# Designing a minibinder for a Uma2 family endonuclease

The target, a Uma2 family endonuclease from Microcystis aeruginosa: MSPMGTRHASIVDRLIQLLYQKLGQKIILRVQNPLRLNNNSQPEPDLSLLIPRSDFYVAAHPCPQDIYLIIEVSDSTFDYDRYTEISLYAEANIEEVWIVNREEECLEVYRHPLHDSYQAIQKYYRGESIFIESFPEIELTLMAIIREGLCGDAGSPP

The starting binder, 72 residues long: QRRRRTRPPTPAERRRIAELTILILIIQAAISAASKALKRASGEEAEIYKRILMILYEMNMRAQEARREAEQ

Structure prediction before any mutation:
């Protein structure tokens, strides 16, 4: 496993803190650990929000039906493999995927999978709020998620 | 900061929204086809399909943004 850069890691750590602060025990948050999309695909996304289970998935890795949201942090807009991953997630019927695009400073939100693509795709920019589809009461702002070395009150509730 | 329209769209605006909706569906079908082709491809051919997918996803995002603007 290659070490991730400090900016990538900082965004992941901020998301972990924010998501636990806002969702708490409503989820299990899996960090860079496997999911089982099918017998031949076990990705380790930066974050996945899982349906809570008392065994914490000791019996088997989460499958698509267990997953509320996958979050990936992308270091470069020209990472062509990112779009292969999106289509793979859509084929597996992952209901919602977020790509934090560090280079463009935006959040790409993919919802409602159909075959190998998503029916709803939207970019959000710095200063905008976003909701997780399964948790509409959760407001996240892009400044809290992607700005390196945030000045002021990171993760502050709206 | 743009506010959403509070009045119903005109017939011309409805036509533009419908045309963009059809365009989005065509792009999504192309994404699915390119993704399937990528699964069968290797080497240089696979790299071409990866680039095609990137372009199609950008086109999809732009078309969906245009549709949202037309709804304003």
């Amino acid at each position: 496993m290659s070490p991730m850069g400090t900016r990538h890691a900082s965004i992941v750590d901020r998301l972990i803190q924010l998501l636990y602060q806002k969702l708490g025990q409503k989820i299990i948050l899996r960090v860079q650990n496997p999911l089982r999309l099918n017998n031949n695909s076990q990705p380790e996304p930066d974050l996945s929000l899982l349906i809570p289970r008392s065994d914490f998935y000791v019996a088997a890795h989460p499958c698509p039906q267990d997953i509320y949201l996958i979050i990936e942090v992308s270091d470069s807009t020209f990472d062509y493999d990112r779009y292969t991953e999106i289509s793979l997630y859509a084929e597996a019927n992952i209901e919602e995927v977020w790509i934090v695009n560090r280079e463009e400073e935006c959040l790409e939100v993919y919802r409602h999978p159909l075959h190998d693509s998503y029916q709803a795709i939207q970019k959000y920019y710095r200063g905008e709020s976003i909701f997780i589809e399964s948790f509409p009461e959760i407001e996240l702002t892009l400044m809290a998620i992607i700005r390196e070395g945030l000045c002021g009150d990171a993760g502050s509730p709206p | 900061q743009r506010r959403r329209r509070t009045r119903p769209p005109t017939p011309a605006e409805r036509r533009r929204i419908a045309e963009l909706t059809i365009l989005i569906l065509i792009i999504q079908a192309a994404i699915s086809a390119a993704s399937k082709a990528l699964k069968r491809a290797s080497g240089e051919e696979a790299e071409i399909y990866k680039r095609i997918l990137m372009i199609l996803y950008e086109m999809n995002m732009r078309a969906q943004e245009a549709r949202r603007e037309a709804e304003q």

The site spans a helical stretch of the target from Tyr80 to Glu91, a loop from Leu114 to Asp116, and a strand from Ser117 to Lys123, with Glu128 in a loop beyond. All structures and binding changes here are computational predictions, not observations.

Each variant makes substitutions in the current lead, the best binder so far, and is compared with it. The first lead is the starting design, which has no reliably modelled position on the target.

## Tyrosine 57 to glutamine

Problem: What does tyrosine 57 to glutamine do in the binder's second helix?

Solution: Predicted binding is about the same. Neither design docks convincingly, so there are no contacts to compare. Tyr57 stays.

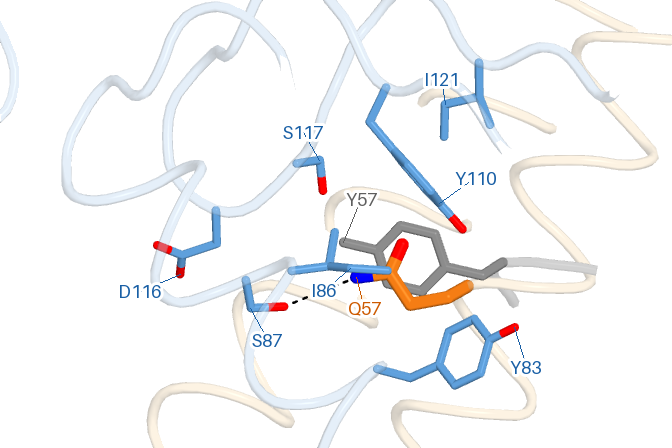
Tyrosine 57 to glutamine near the target's Tyr83, Ile86 and Ser87, with the old side chain gray, the new one orange and target residues blue. The close-ups each come from a single predicted structure, whose polar contacts are dashed; the discussion ignores those that don't recur across predictions.

## Glutamine 64 to serine and arginine 68 to asparagine

Problem: What follows from glutamine 64 to serine together with arginine 68 to asparagine, both in the second helix?

Solution: The modelled interaction gets stronger, and this variant becomes the current lead. The binder now has a defined position: Ser64 hydrogen bonds to the backbone of the target's Ile121, and Asn68 grazes the target's Gln122. Shorter side chains may let the helix approach the strand, but neither substitution can be credited alone.

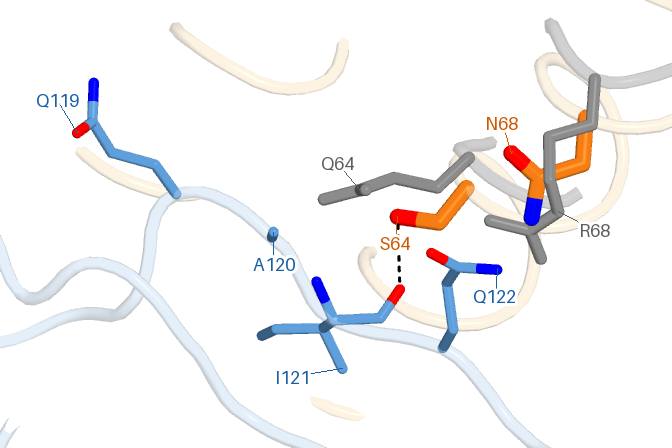
Glutamine 64 to serine and arginine 68 to asparagine beside the target's Gln119 to Gln122.

## Serine 64 to leucine

Problem: How does serine 64 to leucine affect binding?

Solution: The variant is predicted to bind far more weakly, so Ser64 stays. Leucine's side chain cannot replace the hydrogen bond to the target's Ile121 backbone, and the binder no longer docks reliably. A branched hydrocarbon probably suits this polar strand edge poorly.

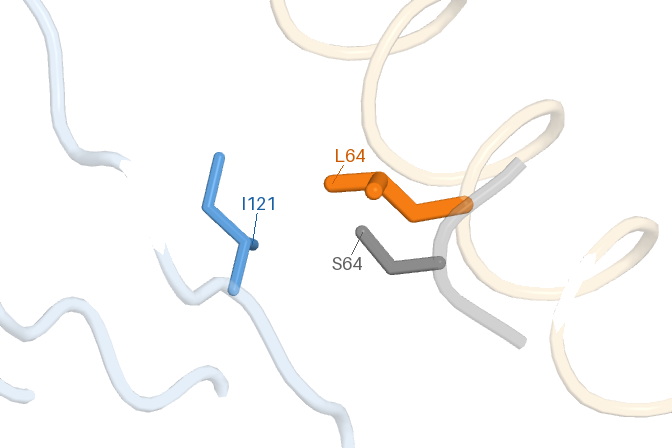
Serine 64 to leucine beside the target's Ile121.

## Tyrosine 57 to tryptophan

Problem: What happens with tyrosine 57 to tryptophan?

Solution: Tighter binding is predicted, and Trp57 enters the current lead. Tyrosine lay against the target's Tyr83, Ile86, Tyr110 and Ile121 and hydrogen bonded to its Ser87. Tryptophan keeps only Tyr83 and Ile86, though its broader ring may cover them better.

Other contacts shift too. The binder's Leu38 meets the target's Tyr80, its Arg2 gains a backbone hydrogen bond to the target's Glu128, and its Gln28 switches a hydrogen bond from the target's Gln119 to Ser117. The benefit may therefore partly reflect a reseated binder.

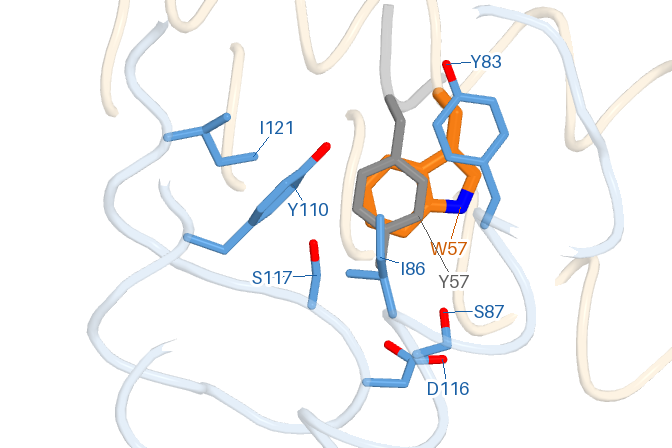
Tyrosine 57 to tryptophan among the target's Tyr83, Ile86, Ser87, Tyr110 and Ile121.

## Asparagine 60 to tryptophan

Problem: One turn along the helix, what does asparagine 60 to tryptophan do?

Solution: The modelled interaction becomes much weaker, and Asn60 is kept. Asparagine only brushed the target's Ser117 and Ile121, and with tryptophan the binder loses its defined position. Light contact need not mean spare room, and the large ring probably does not fit.

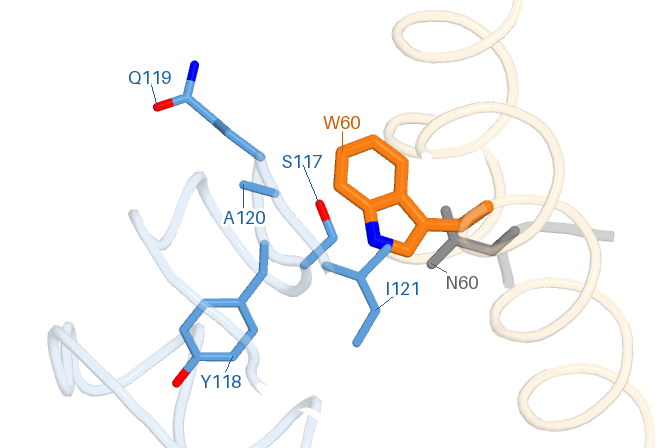
Asparagine 60 to tryptophan beside the target's Ser117 to Ile121.

## Glutamate 58 to serine

Problem: Does glutamate 58 to serine, in the second helix, change binding?

Solution: The prediction hardly moves, and the current lead keeps Glu58. Glutamate rested on the target's Phe78, whereas serine makes no lasting contact. The binder's Arg2 also loses its backbone hydrogen bond to the target's Glu128. Both contacts appear dispensable.

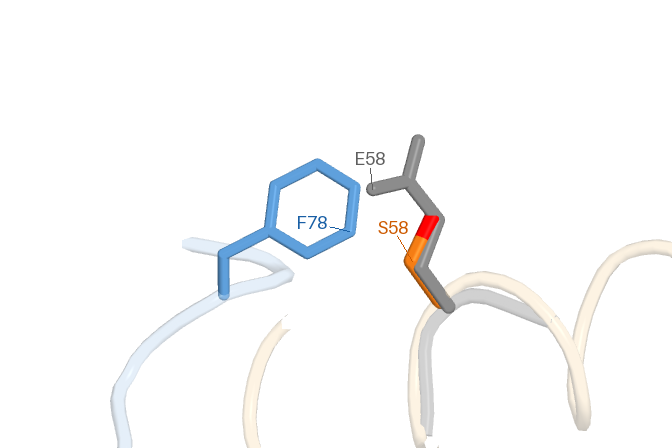
Glutamate 58 to serine near the target's Phe78.

## Glutamate 65 to methionine

Problem: How does glutamate 65 to methionine fare in the same helix?

Solution: This variant is predicted to bind more weakly, so Glu65 remains. Glutamate formed a salt bridge with the target's Lys123. Methionine touches the target's Ile121, Gln122 and Lys123, but the wider contact apparently does not repay the lost charge pairing.

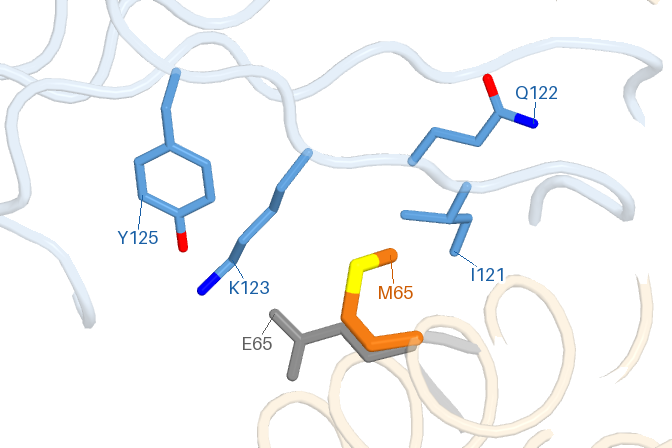
Glutamate 65 to methionine beside the target's Ile121, Gln122 and Lys123.

## Serine 64 to histidine

Problem: What is the effect of serine 64 to histidine?

Solution: The modelled interaction strengthens, and His64 joins the current lead. In the Trp57 design, serine only skimmed the target's Ile121. Histidine lies along the target's Gln119, Ala120 and Ile121 and hydrogen bonds to the Ile121 backbone, although the binder's Trp57 slips off the target's Ile86.

Size alone is thus unlikely to explain the leucine result. A flat, polar ring can both cover the strand and bond to it.

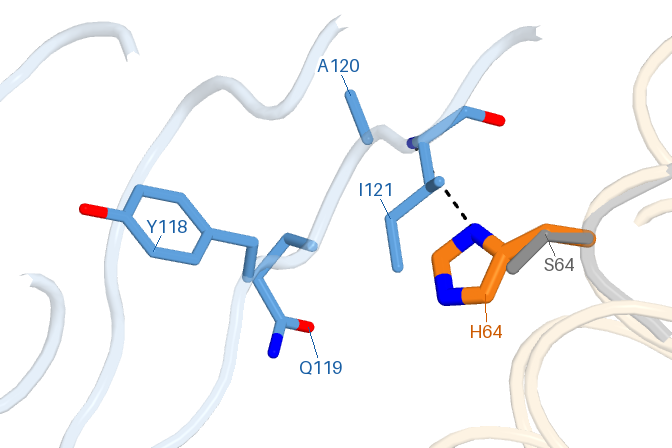
Serine 64 to histidine along the target's Tyr118 to Ile121.

## Glutamine 28 to isoleucine

Problem: In the binder's first helix, what comes of glutamine 28 to isoleucine?

Solution: The variant is predicted to bind more tightly and becomes the current lead. Glutamine touched the target's Ser117 and hydrogen bonded to its Gln119 and Tyr118 backbone. Isoleucine gives up those bonds to nestle against the target's Leu114, His115 and Ser117, which suggests this loop favors nonpolar contact.

Elsewhere, the binder's Lys39 gains a salt bridge with the target's Glu91, while its Met54 and Trp57 gain packing on the target's Tyr83 and Ile86, respectively.

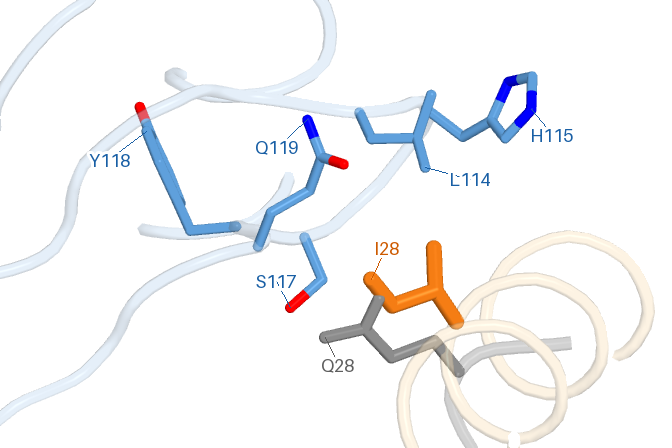
Glutamine 28 to isoleucine near the target's Leu114, His115 and Ser117.

## Isoleucine 31 to glutamate and asparagine 68 to valine

Problem: What happens when isoleucine 31 to glutamate, in the first helix, accompanies asparagine 68 to valine?

Solution: Much weaker binding is predicted, and neither substitution is kept. Ile31 lightly touched the target's Ser87 and Asp116. Glutamate hydrogen bonds to the target's Ser117 but brings negative charge close to Asp116. Valine retains asparagine's packing on the target's Gln122 but loses its hydrogen bond to the Ile121 backbone. Either change, or both, could be responsible.

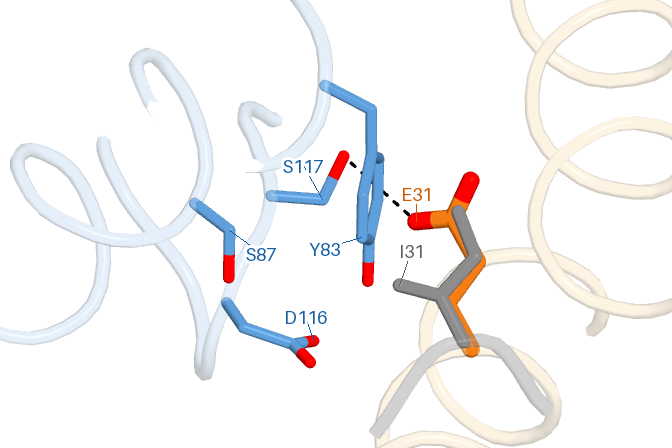
Isoleucine 31 to glutamate near the target's Asp116 and Ser117.

## Tryptophan 57 to tyrosine

Problem: With His64 and Ile28 in place, what does tryptophan 57 to tyrosine do?

Solution: The modelled interaction gets far weaker, so Trp57 stays. Tryptophan spanned the target's Tyr83, Ile86 and Ser117. Tyrosine keeps Tyr83 and hydrogen bonds to the target's Ser87, and the binder's Glu65 regains its salt bridge with the target's Lys123. These polar gains do not compensate, so the larger ring seems to matter more.

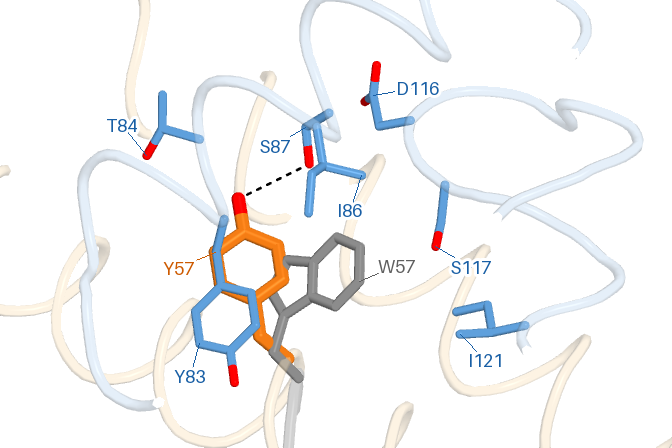
Tryptophan 57 to tyrosine among the target's Tyr83, Ile86, Ser87 and Ser117.

## Glutamine 1 to threonine

Problem: Does glutamine 1 to threonine matter in the binder's opening loop?

Solution: Predicted binding is essentially unchanged, and Gln1 stays. Glutamine grazed the target's Gly127 and Glu128, while threonine has no steady partner. So faint a contact probably contributes little.

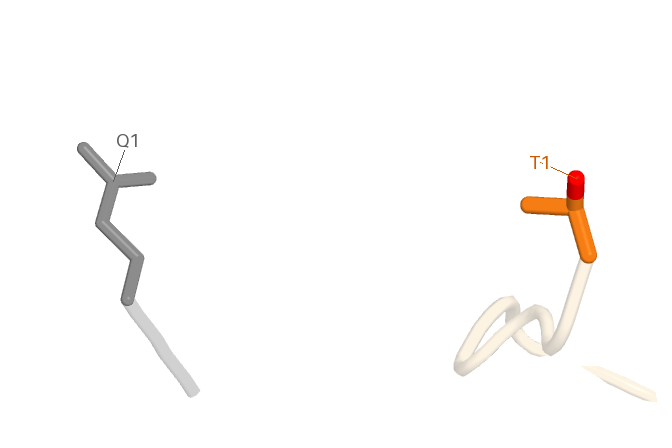
Glutamine 1 to threonine, with the old binder overlaid on the new pose and no target residue near enough to draw.

## Isoleucine 31 to glutamine

Problem: What does isoleucine 31 to glutamine do?

Solution: The variant is predicted to bind more weakly, and Ile31 remains. Isoleucine's light touch on the target's Ser87 and Asp116 becomes an equally light one on Tyr83, Asp116 and Ser117. The binder's Ser35 replaces Ser32 in bonding to Asp116, and its Trp57 leaves Ser117. Since glutamine is neutral, charge repulsion cannot be the only hazard here.

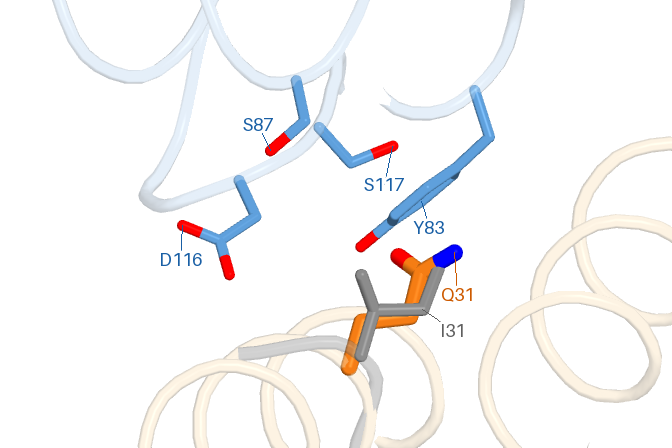
Isoleucine 31 to glutamine near the target's Tyr83, Asp116 and Ser117.

## Glutamine 1 to histidine

Problem: How does glutamine 1 to histidine compare?

Solution: The modelled interaction holds about level, leaving the current lead as it is. Like threonine, histidine drops the faint contact with the target's Gly127 and Glu128, as might be expected of a flexible chain end.

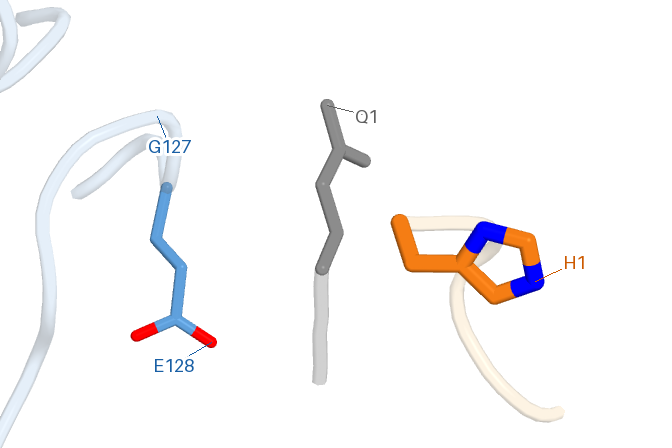
Glutamine 1 to histidine near the target's Gly127 and Glu128.

## Isoleucine 31 to methionine

Problem: What results from isoleucine 31 to methionine?

Solution: The modelled interaction weakens, so Ile31 is retained. Methionine trades light contact with the target's Ser87 and Asp116 for packing on its Tyr83. As in both other variants at this position, the binder's Ser32 loses its bond to Asp116 and its Trp57 leaves Ser117. Isoleucine's compact, branched shape may keep these neighbors seated in a way that longer side chains do not.

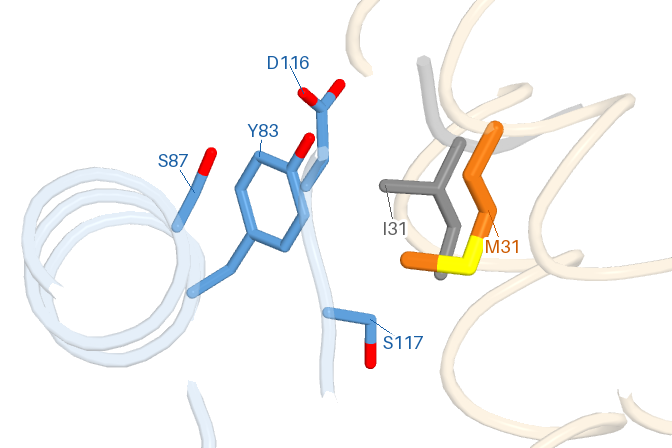
Isoleucine 31 to methionine near the target's Tyr83, Ser87 and Asp116.

## Arginine 2 to leucine

Problem: In the opening loop, what does arginine 2 to leucine change?

Solution: Binding is predicted to stay much the same, and Arg2 is kept. Its salt bridge with the target's Glu128 disappears, and leucine finds no lasting contact. A charge pair on a mobile, exposed tail is probably worth little.

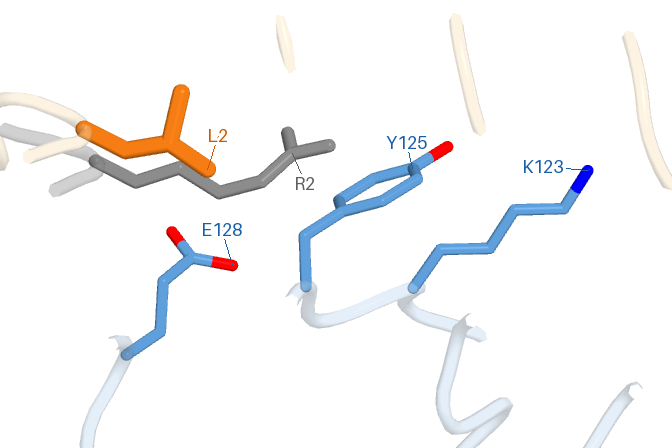
Arginine 2 to leucine near the target's Lys123, Tyr125 and Glu128.

## The final design

The best design overall: QRRRRTRPPTPAERRRIAELTILILIIIAAISAASKALKRASGEEAEIYKRILMILWEMNMRAHEARNEAEQ

It carries glutamine 28 to isoleucine, tyrosine 57 to tryptophan, glutamine 64 to histidine and arginine 68 to asparagine. It docks convincingly and is predicted to bind far more tightly than the starting design.

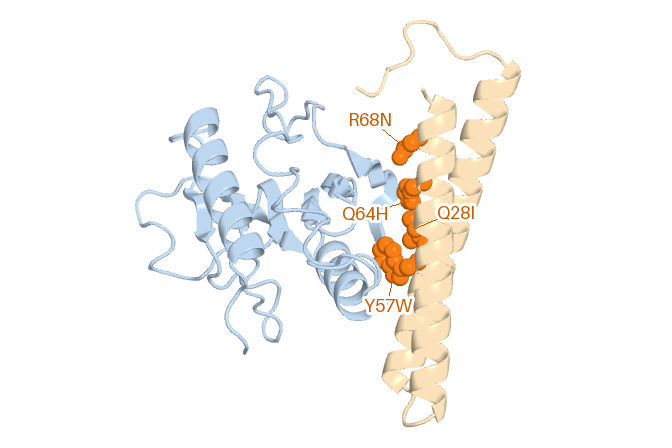
The final complex, with the target pale blue, the binder pale orange and side chains that differ from the start as orange spheres.

## What this target wants from a binder

Against the target's helical stretch, the predictions favor a large aromatic side chain at binder position 57, with tryptophan covering Tyr83 and Ile86 and reaching Ser117. The binder's Lys50 and Met54 add packing on the target's Tyr80, and its Lys39 pairs with the target's Glu91.

Along the target's strand, they favor polar side chains that can bond to the backbone, above all histidine at binder position 64. The binder's Asn60, Arg67 and Asn68 add hydrogen bonds to this strand, and its Met61 rests on the target's Ile121. Glutamate is preferred to methionine at position 65, although its salt bridge with the target's Lys123 comes and goes.

Near the target's Leu114 to Asp116 loop, they favor isoleucine at binder positions 28 and 31, with the binder's Ser32 bonding to Asp116.

The predictions argue against tryptophan at binder position 60, leucine at 64, tyrosine at 57, longer side chains at 31 and probably negative charge beside the target's Asp116. Positions 1, 2 and 58 appear tolerant of the substitutions tried.